# Side-chain substitutions in a nanobody against a Halorubraceae phosphomannomutase

The surface that this nanobody covered on phosphomannomutase from Halorubraceae centered on a helix near the end of the target chain, where acidic side chains were interspersed with alanines and leucines. It extended onto neighboring loops, the end of another helix and part of a strand.

Target sequence, possibly a single domain of the enzyme: MTALVAAEGSLAEQVASVTTYPIQRRSIEADDKAAVMERVAETLRDAYDDVTAIDGVRVSTADGWALVRPSGTQPLIRITAEAKTESTADDLLAATVDRVEAARE

Starting nanobody: QVQLQESGGGLVQPGGSLRLSCAASGDVSSIRVIGWYRQSPGKQRELVATILRNGDTDHVYSVKGRFTISRENAKNAWYLQMNSLKPEDTGVYYCHARLSLDDSSWGQGTQVTVSS

Predicted starting complex, target first:
Amino acid sequence: MTALVAAEGSLAEQVASVTTYPIQRRSIEADDKAAVMERVAETLRDAYDDVTAIDGVRVSTADGWALVRPSGTQPLIRITAEAKTESTADDLLAATVDRVEAARE
Amino acid sequence: QVQLQESGGGLVQPGGSLRLSCAASGDVSSIRVIGWYRQSPGKQRELVATILRNGDTDHVYSVKGRFTISRENAKNAWYLQMNSLKPEDTGVYYCHARLSLDDSSWGQGTQVTVSS
């Protein structure tokens, strides 16, 4: 398969991957990121059925997903949510923010 | 601006039930997430259940199967049905409304005491 043919087949896959769902983001201050992330992982696994914790904590639902990750260098925890509609992404982000804020205490 | 009023707390024996209510007024249509939190004596406040606008709910494992968060749209009210209550469920229960990432409101809380 030539580079042009691979690019065209890959373009169809890339177009499918850029048929984007809305993504919403929020950063939350946290001095002890490791401790907060440990509690976040605990509470999210406790509250949701589909959770993975590889380089952060990812929650998947039927409507979308959220990812909670510590910033590498800043005292911040970053939250990302994606869903099929902007309203659902906003709501999932809001719910995840509440979980992270609760864990930061 | 949203104001929240909890009610339904009280003293109950282990194994008993209570239904907490959260009545909202003000900009209720802007509420994205309602959460029930509890603060047990000597512990940090924890988020035990949430409900999103689309009706999706979650409950932490310690209350799953015993507590159910719900909503009654006609009354701008949310509930926490608490069954099979245990002494460790004792605490002050707060309703919390998330309107936006930077805008949320707390109720004043209602005491739940589970004691034999």

All structures and effects described here were computed, with predicted complexes evaluated at their interface, and none was measured. Numbering runs sequentially along each chain and follows no antibody scheme. Every substitution was made in the nanobody, and each variant was compared with the working design, meaning the best one up to that point.

## Arginine 98 to isoleucine

Changing arginine 98 to isoleucine in CDR3 was strongly disfavored by the calculation. The arginine had rested against the target's Ala94 and Asp98 and formed salt bridges with its Asp98 and Glu101. The variant could not be placed reliably on the target, plausibly because a short hydrocarbon side chain offers those carboxylates no partner.

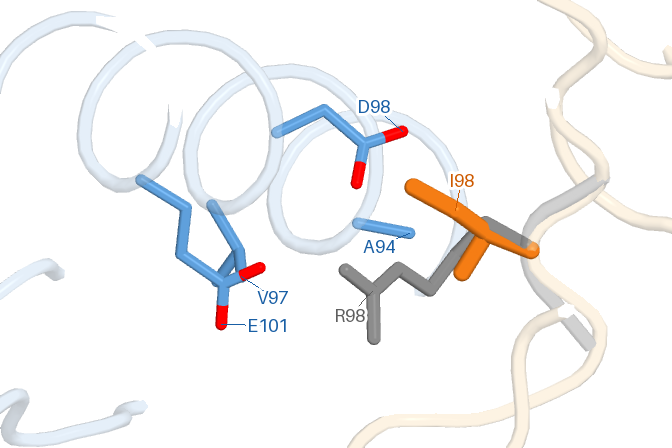
Arginine 98 to isoleucine, overlaid on the earlier pose near Ala94, Asp98 and Glu101, with the old side chain gray, the new one orange and target residues blue. Throughout, dashed lines are the polar contacts of just the one model drawn; the discussion ignores those that don't recur across predictions.

## Arginine 53 to leucine

The variant with arginine 53 to leucine, in CDR2, ranked far lower. Arg53 had made a hydrogen bond to the target's Ser87 and a salt bridge with its Asp91. No trustworthy binding mode emerged with leucine, which suggests that a purely nonpolar group suited this polar spot poorly.

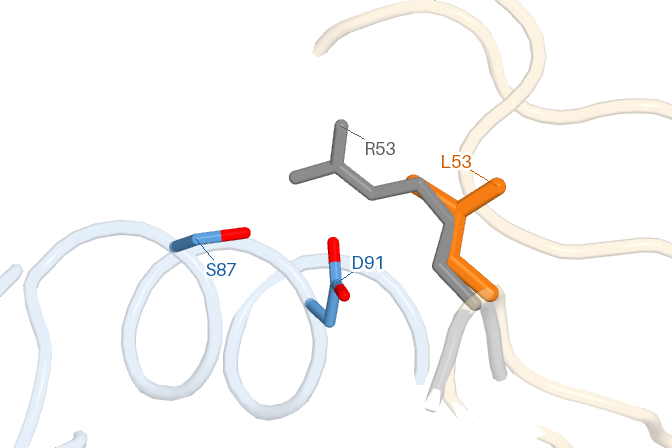
Arginine 53 to leucine, shown with the target's Ser87 and Asp91.

## Arginine 32 to glutamine and aspartate 58 to lysine

Together, arginine 32 to glutamine and aspartate 58 to lysine had a large negative predicted effect. In CDR1, Arg32 had paired with the target's Asp90 and Asp91. In CDR2, Asp58 had lain against the target's Ala47 and Tyr48, hydrogen bonding to the tyrosine and forming a salt bridge with Arg99.

The variant's placement was uncertain. Removing a positive charge beside the aspartates or adding one beside the target's Arg99 could each have been responsible.

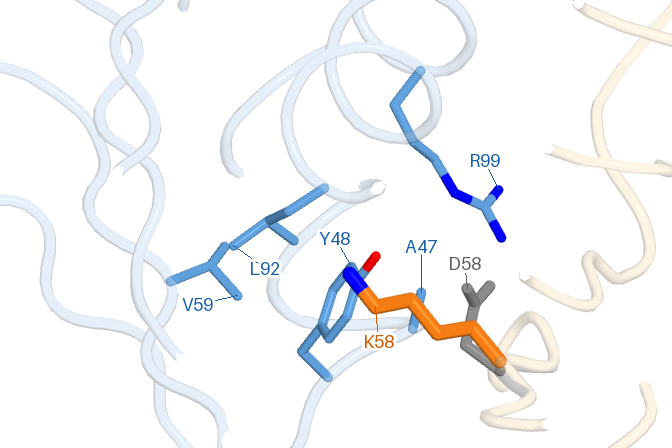
Aspartate 58 to lysine, superimposed on the earlier pose beside the target's Ala47, Tyr48 and Arg99.

## Leucine 52 to glutamate and aspartate 56 to asparagine

The CDR2 pair leucine 52 to glutamate and aspartate 56 to asparagine was predicted to be severely damaging. Leu52 had sat against the target's Asp91 and Ala95, while Asp56 had been near the similarly charged Asp63 of the target. No dependable complex was obtained. A new carboxylate next to Asp91 may have outweighed any relief at position 56, but the substitutions were not separated.

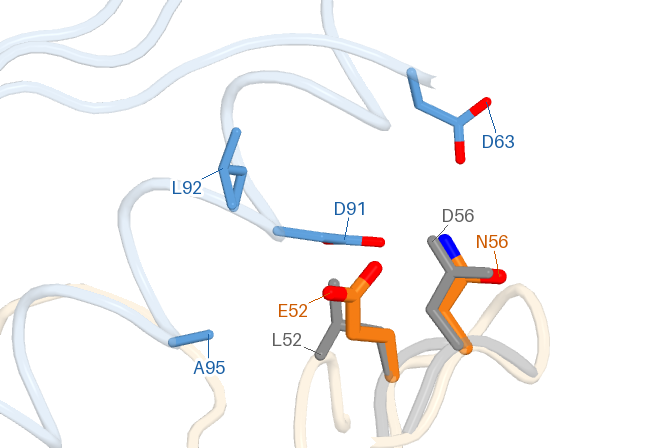
Leucine 52 to glutamate and aspartate 56 to asparagine, overlaid on the earlier pose with the target's Asp63, Asp91 and Ala95.

## Serine 29 to phenylalanine and aspartate 56 to serine

Combining serine 29 to phenylalanine with aspartate 56 to serine was predicted to stabilize the complex. Position 29, in CDR1, had no consistent contact with the target in either form. At position 56, a carboxylate facing the target's Asp63 gave way to a hydroxyl that hydrogen bonded to it. Elsewhere, the nanobody's Arg98 lost its salt bridge with the target's Glu101.

Trading repulsion for a hydrogen bond was the likelier explanation, although Phe29 may have contributed. Both substitutions entered the working design.

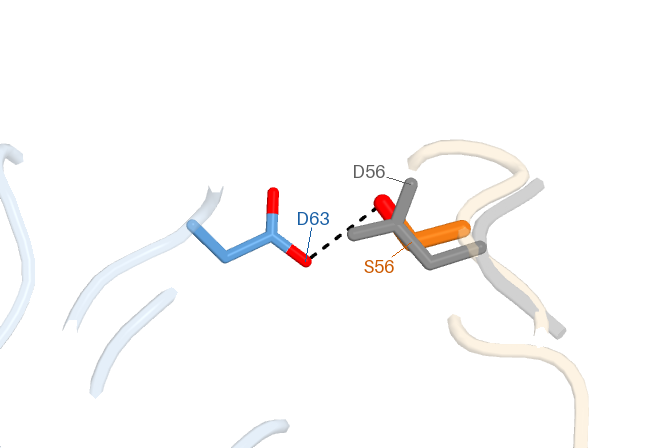
Aspartate 56 to serine, next to the target's Asp63.

## Aspartate 58 to tryptophan and arginine 98 to aspartate

The calculation heavily disfavored aspartate 58 to tryptophan combined with arginine 98 to aspartate. The nanobody's Asp58 had engaged the target's Tyr48 and Arg99, and its Arg98 had paired with the target's Asp98. The variant found no convincing position on the target. Either a bulky indole at 58 or an acid facing an acid at 98 could account for that.

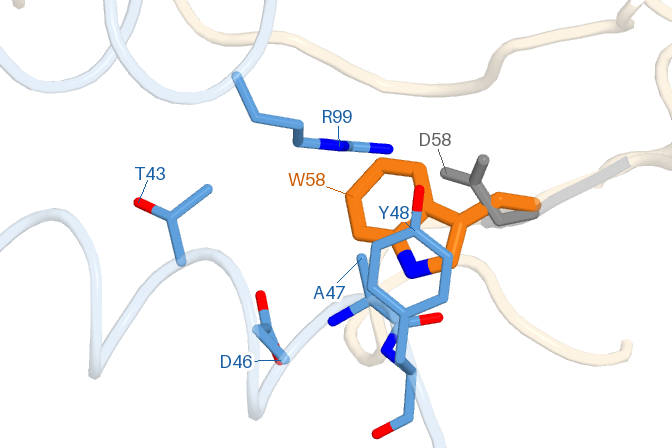
Aspartate 58 to tryptophan, laid over the earlier pose near the target's Asp46, Ala47, Tyr48 and Arg99.

## Arginine 53 to lysine

Arginine 53 to lysine was predicted to be tolerated, with little change in rank, and the working design kept arginine. The lysine only grazed the target's Asp91, giving up the salt bridge there and the hydrogen bond to Ser87. The nanobody's Arg32 and Leu52 gained contact with the target's Ala94 and Ala95, respectively, while its Leu101 left Ala94. Arginine's particular bonds thus appeared dispensable with another polar residue in its place.

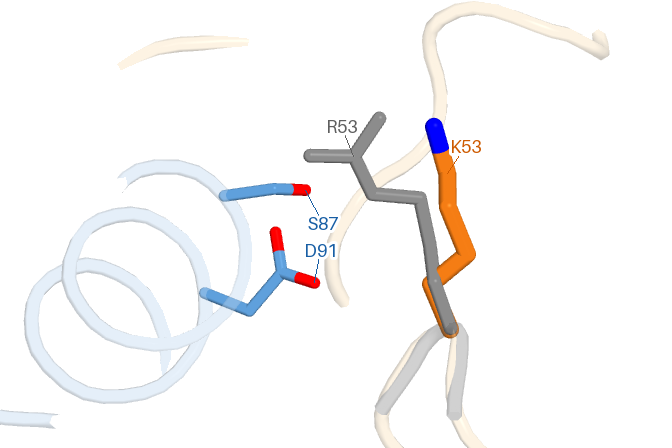
Arginine 53 to lysine, with Ser87 and Asp91 of the target.

## Leucine 52 to methionine

With leucine 52 to methionine, the predicted effect was neutral. Methionine kept leucine's contact with the target's Asp91 and also reached Leu92, and the nanobody's Arg53 gained a backbone hydrogen bond with Asp91. A flexible hydrophobic chain seemed to fit here, but the added contacts brought no clear advantage and leucine stayed.

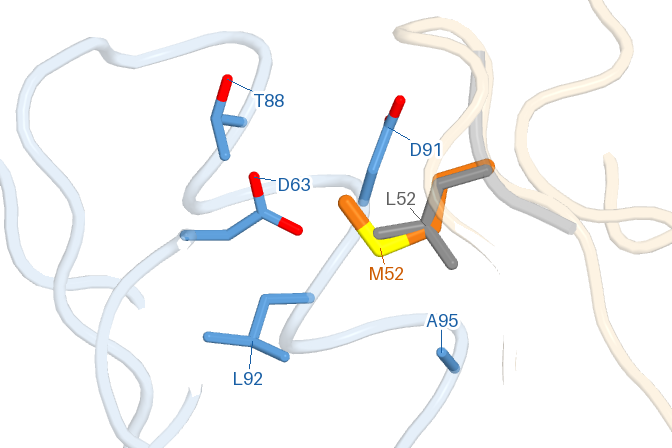
Leucine 52 to methionine, among the target's Asp63, Asp91, Leu92 and Ala95.

## Valine 33 to lysine

Substituting valine 33 to lysine in CDR1 was predicted to destabilize the complex greatly. The valine had nestled against the target's Ala94 and Ala95, and the lysine variant could not be docked with confidence. Although the helix was acidic overall, this patch was small and nonpolar, so a long charged side chain probably lacked both room and solvation.

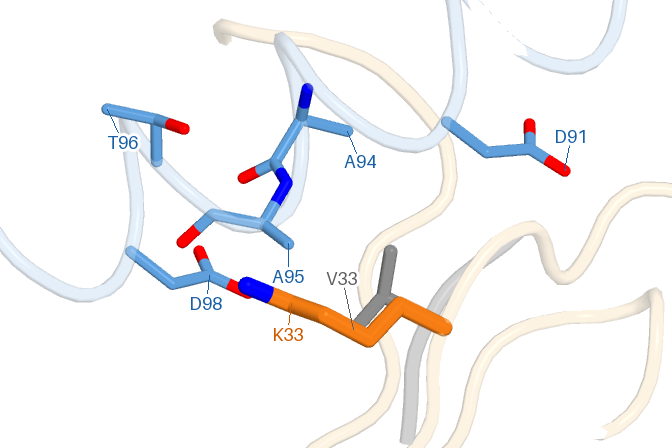
Valine 33 to lysine, placed on the earlier pose near the target's Asp91, Ala94, Ala95 and Asp98.

## Aspartate 58 to serine

Aspartate 58 to serine was favored by the calculation and joined the working design. The aspartate had hydrogen bonded to the target's Tyr48 and formed a salt bridge with its Arg99. Serine remained against Tyr48 and made hydrogen bonds to Arg99 and the backbone of Ala47.

Giving up a salt bridge can therefore accompany a predicted gain. A small hydroxyl may have satisfied the local polar groups without bringing extra negative charge to an acidic surface.

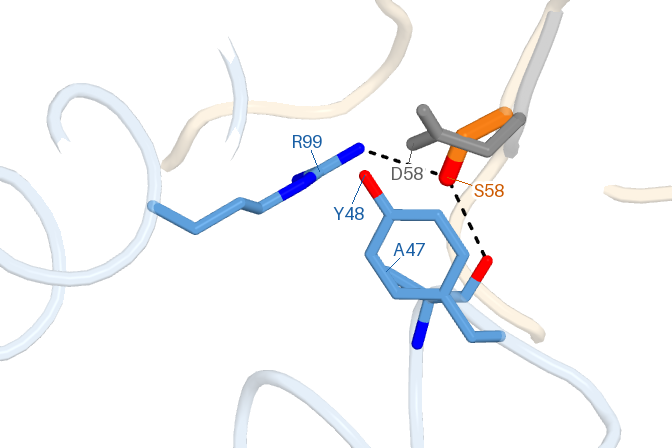
Aspartate 58 to serine, with the target's Ala47, Tyr48 and Arg99.

## Leucine 52 to isoleucine

The variant carrying leucine 52 to isoleucine ranked about level with the working design and was not adopted. Isoleucine leaned on the target's Asp91 as leucine had, and the nanobody's Arg53 again picked up a backbone hydrogen bond with that residue. At this size, the branching of the side chain seemed to matter little.

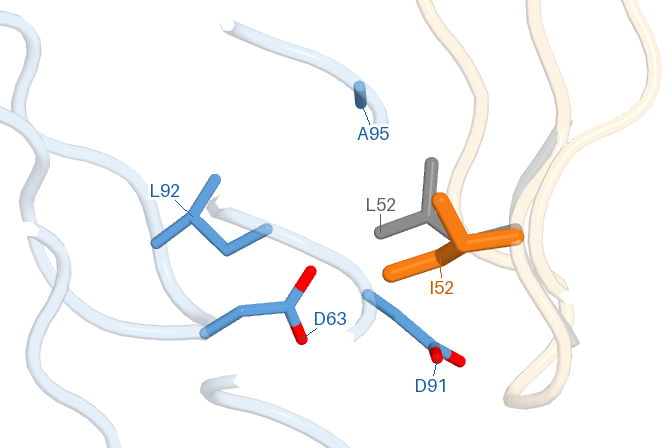
Leucine 52 to isoleucine, near the target's Asp91, Leu92 and Ala95.

## Isoleucine 34 to valine

The calculation was essentially indifferent to isoleucine 34 to valine in CDR1. Neither residue made lasting contact with the target, so trimming a methylene group presumably changed little at the interface. Isoleucine was retained.

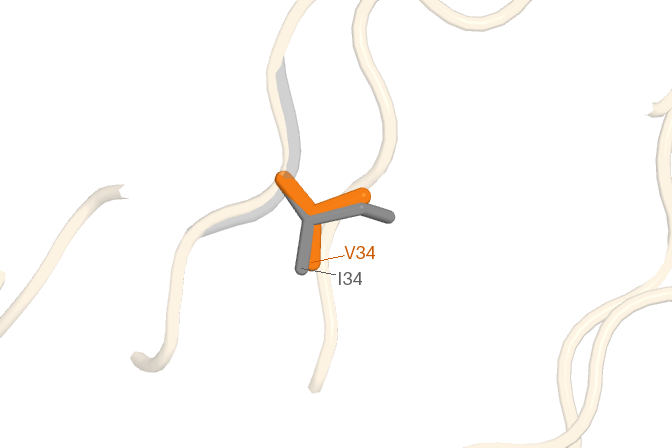
Isoleucine 34 to valine, with no target residue close enough to be drawn.

## Serine 56 to alanine and histidine 96 to valine

For serine 56 to alanine together with histidine 96 to valine, the predicted effect was negative. Alanine could not keep serine's hydrogen bond to the target's Asp63 and only brushed that residue. In CDR3, histidine's faint contact with the target's Asp98 disappeared, while the nanobody's Leu52 gained contact with the target's Ala95. Loss of the hydroxyl was a reasonable explanation, though Val96 could have shared the cost.

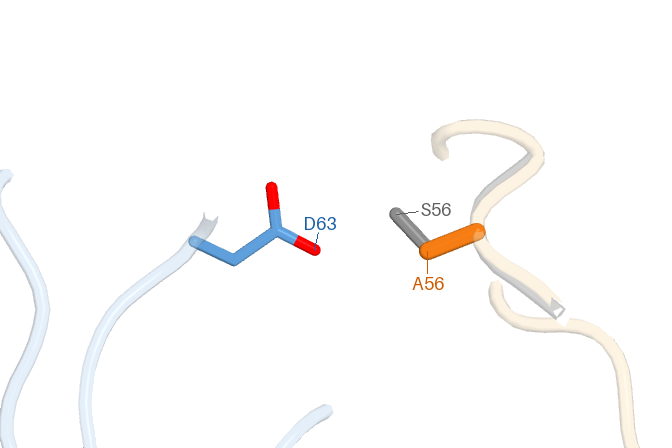
Serine 56 to alanine, beside the target's Asp63.

## Arginine 53 to asparagine and histidine 59 to valine

Arginine 53 to asparagine plus histidine 59 to valine, both in CDR2, ranked about the same and were not carried forward. Asparagine lost the bonds to the target's Ser87 and Asp91, retaining only marginal contact with Asp91. Valine, like histidine, merely skimmed the target's Asp46 and Ala47.

The nanobody's Arg32, Leu52 and Arg98 settled against the target's Asp90, Ala95 and Ala94, respectively, which may have compensated. In this combination, position 53 did not need a positive charge.

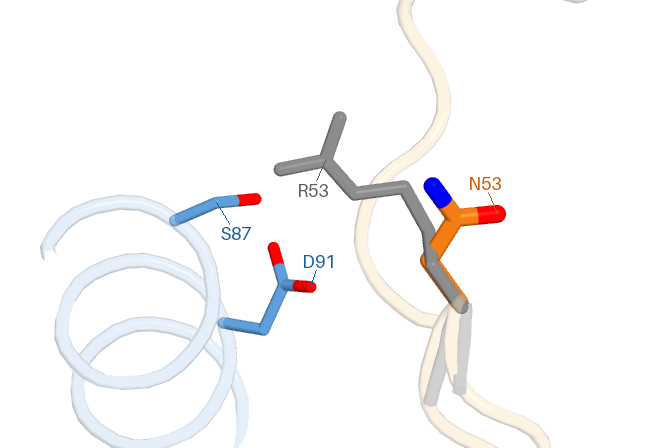
Arginine 53 to asparagine, shown with the target's Ser87 and Asp91.

## Leucine 52 to phenylalanine

Leucine 52 to phenylalanine ranked much lower. The ring extended leucine's contact with the target's Asp91 to Leu92 and Ala95, and the nanobody's Arg98 regained the target's Ala94 and Glu101. However, the nanobody's Val33 came away from the target's Ala94, Leu47 from its Asp98, and Ser58 lost the hydrogen bond to its Arg99.

Since methionine and isoleucine had been tolerated, the rigid ring probably acted as a wedge, making local contacts at the expense of the wider fit.

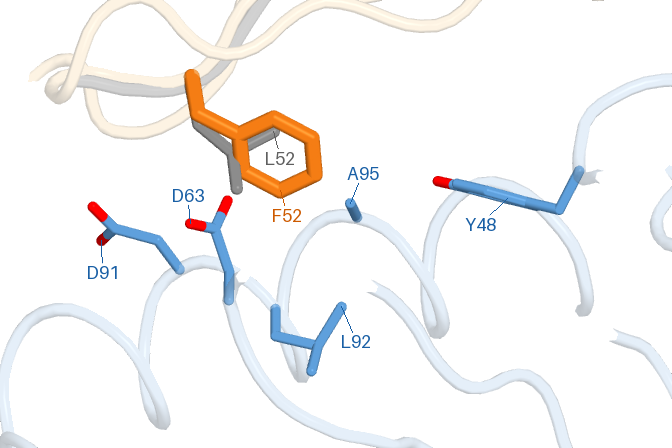
Leucine 52 to phenylalanine, surrounded by the target's Tyr48, Asp63, Asp91, Leu92 and Ala95.

## Arginine 53 to histidine and serine 56 to tyrosine

The pairing of arginine 53 to histidine and serine 56 to tyrosine was predicted to be damaging. His53 lost the bonds to the target's Ser87 and Asp91, and Tyr56 lost the hydrogen bond to its Asp63, each keeping only a glancing contact with its aspartate. The nanobody's Arg32, Leu52 and Arg98 gained the same helix contacts as in the Asn53 variant.

Because that variant had absorbed similar losses at position 53, suspicion fell on Tyr56, whose hydroxyl lies much farther from the backbone than serine's. Neither substitution was tested alone.

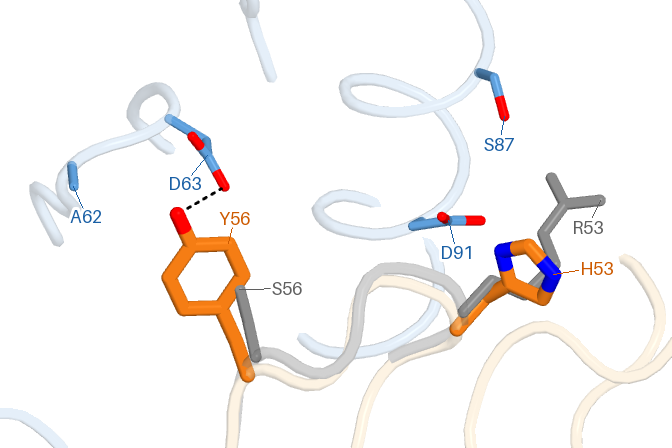
Serine 56 to tyrosine and arginine 53 to histidine, with the target's Asp63, Ser87 and Asp91.

## Asparagine 54 to glycine

In CDR2, asparagine 54 to glycine was predicted to be tolerated, without an improvement that would carry it forward. Glycine gave up the hydrogen bond to the target's Asp63 and had no regular contact of its own, while the nanobody's Leu52 gained contact with the target's Ala95. The lost bond apparently contributed little, perhaps because Ser56 still partnered Asp63.

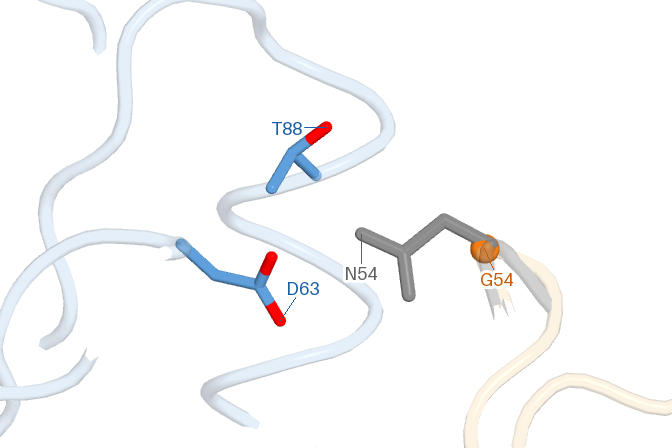
Asparagine 54 to glycine, near the target's Asp63 and Thr88.

## Asparagine 54 to aspartate and aspartate 102 to serine

Asparagine 54 to aspartate with aspartate 102 to serine was disfavored by the calculation. Position 54 went from hydrogen bonding with the target's Asp63 to facing it with the same charge, and the nanobody's Ser56 lost its bond to Asp63 too. In CDR3, Ser102 kept only a trace of contact with the target's Arg26, where aspartate had formed a salt bridge.

The nanobody's Leu52 again reached the target's Ala95. The new repulsion, the missing salt bridge or both could explain the decline.

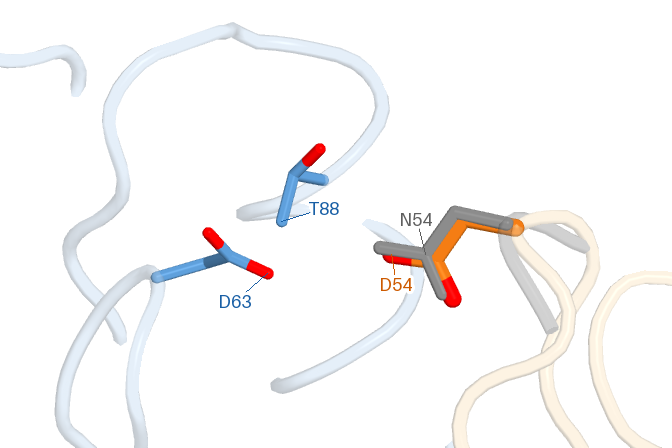
Asparagine 54 to aspartate, with the target's Asp63 and Thr88.

## Histidine 59 to phenylalanine

Histidine 59 to phenylalanine left the ranking practically unchanged, so histidine remained. Both rings made only light contact with the target's Asp46 and Ala47, and phenylalanine also grazed its Arg99. The position seemed too peripheral for added hydrophobicity to count.

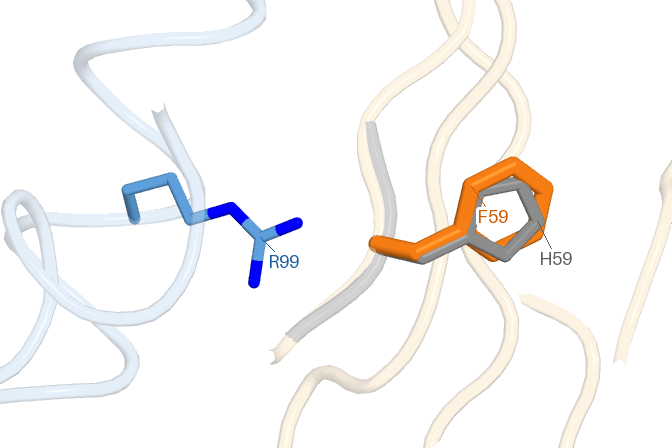
Histidine 59 to phenylalanine, beside the target's Arg99.

## The resulting design

The best design overall carried serine 29 to phenylalanine, aspartate 56 to serine and aspartate 58 to serine. It ranked far higher than the starting nanobody and had a confidently predicted interface, although whether it really binds is unknown.

Final sequence: QVQLQESGGGLVQPGGSLRLSCAASGDVFSIRVIGWYRQSPGKQRELVATILRNGSTSHVYSVKGRFTISRENAKNAWYLQMNSLKPEDTGVYYCHARLSLDDSSWGQGTQVTVSS

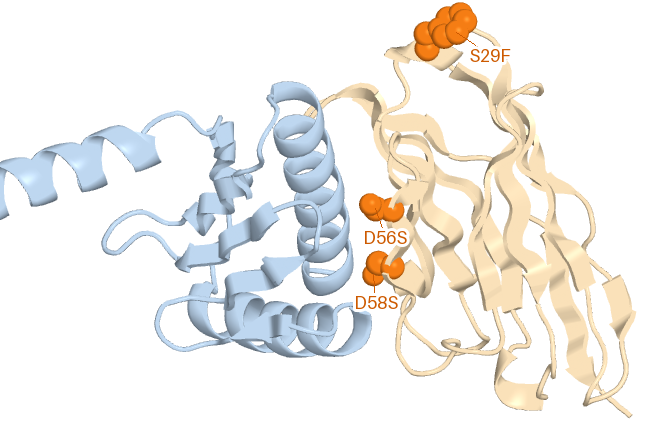
The whole final complex, with the target pale blue, the nanobody pale orange and the side chains that differ from the start as orange spheres.

## What the predictions favor on this target

Along the main helix, the predictions favored matching each side chain to its immediate neighbors. The nanobody's Val33 supplied a compact nonpolar group for the target's Ala94 and Ala95, and Arg98 supplied a positive partner for the target's Asp98. Position 52 suited a medium-sized hydrophobic residue, whether leucine, isoleucine or methionine. Position 53 accepted arginine or lysine, and asparagine in a paired variant.

Beside the target's loops, the calculations preferred small, neutral hydrogen-bonding side chains: Ser56 for the target's Asp63, and Ser58 for its Ala47, Tyr48 and Arg99. Only the benefit of Ser58 was isolated. Nanobody positions 34 and 59 tolerated the replacements tried, as did position 54 with glycine.

The modelled interface also relied on the framework, which was never varied. The nanobody's Leu47 met the target's Asp98 and Arg99, Val60 and Tyr61 met its Asp46, and Lys64 paired with its Asp49. In CDR3, Leu101 lay against the target's Arg26, Leu93 and Ala94, and Asp102 paired with that arginine.

The predictions argued most clearly against lysine at 33, phenylalanine at 52, leucine at 53 and isoleucine at 98. Paired variants also suggested avoiding carboxylates that face the target's Asp63, Asp91 or Asp98, losing the serine at 56, or putting lysine or tryptophan at 58.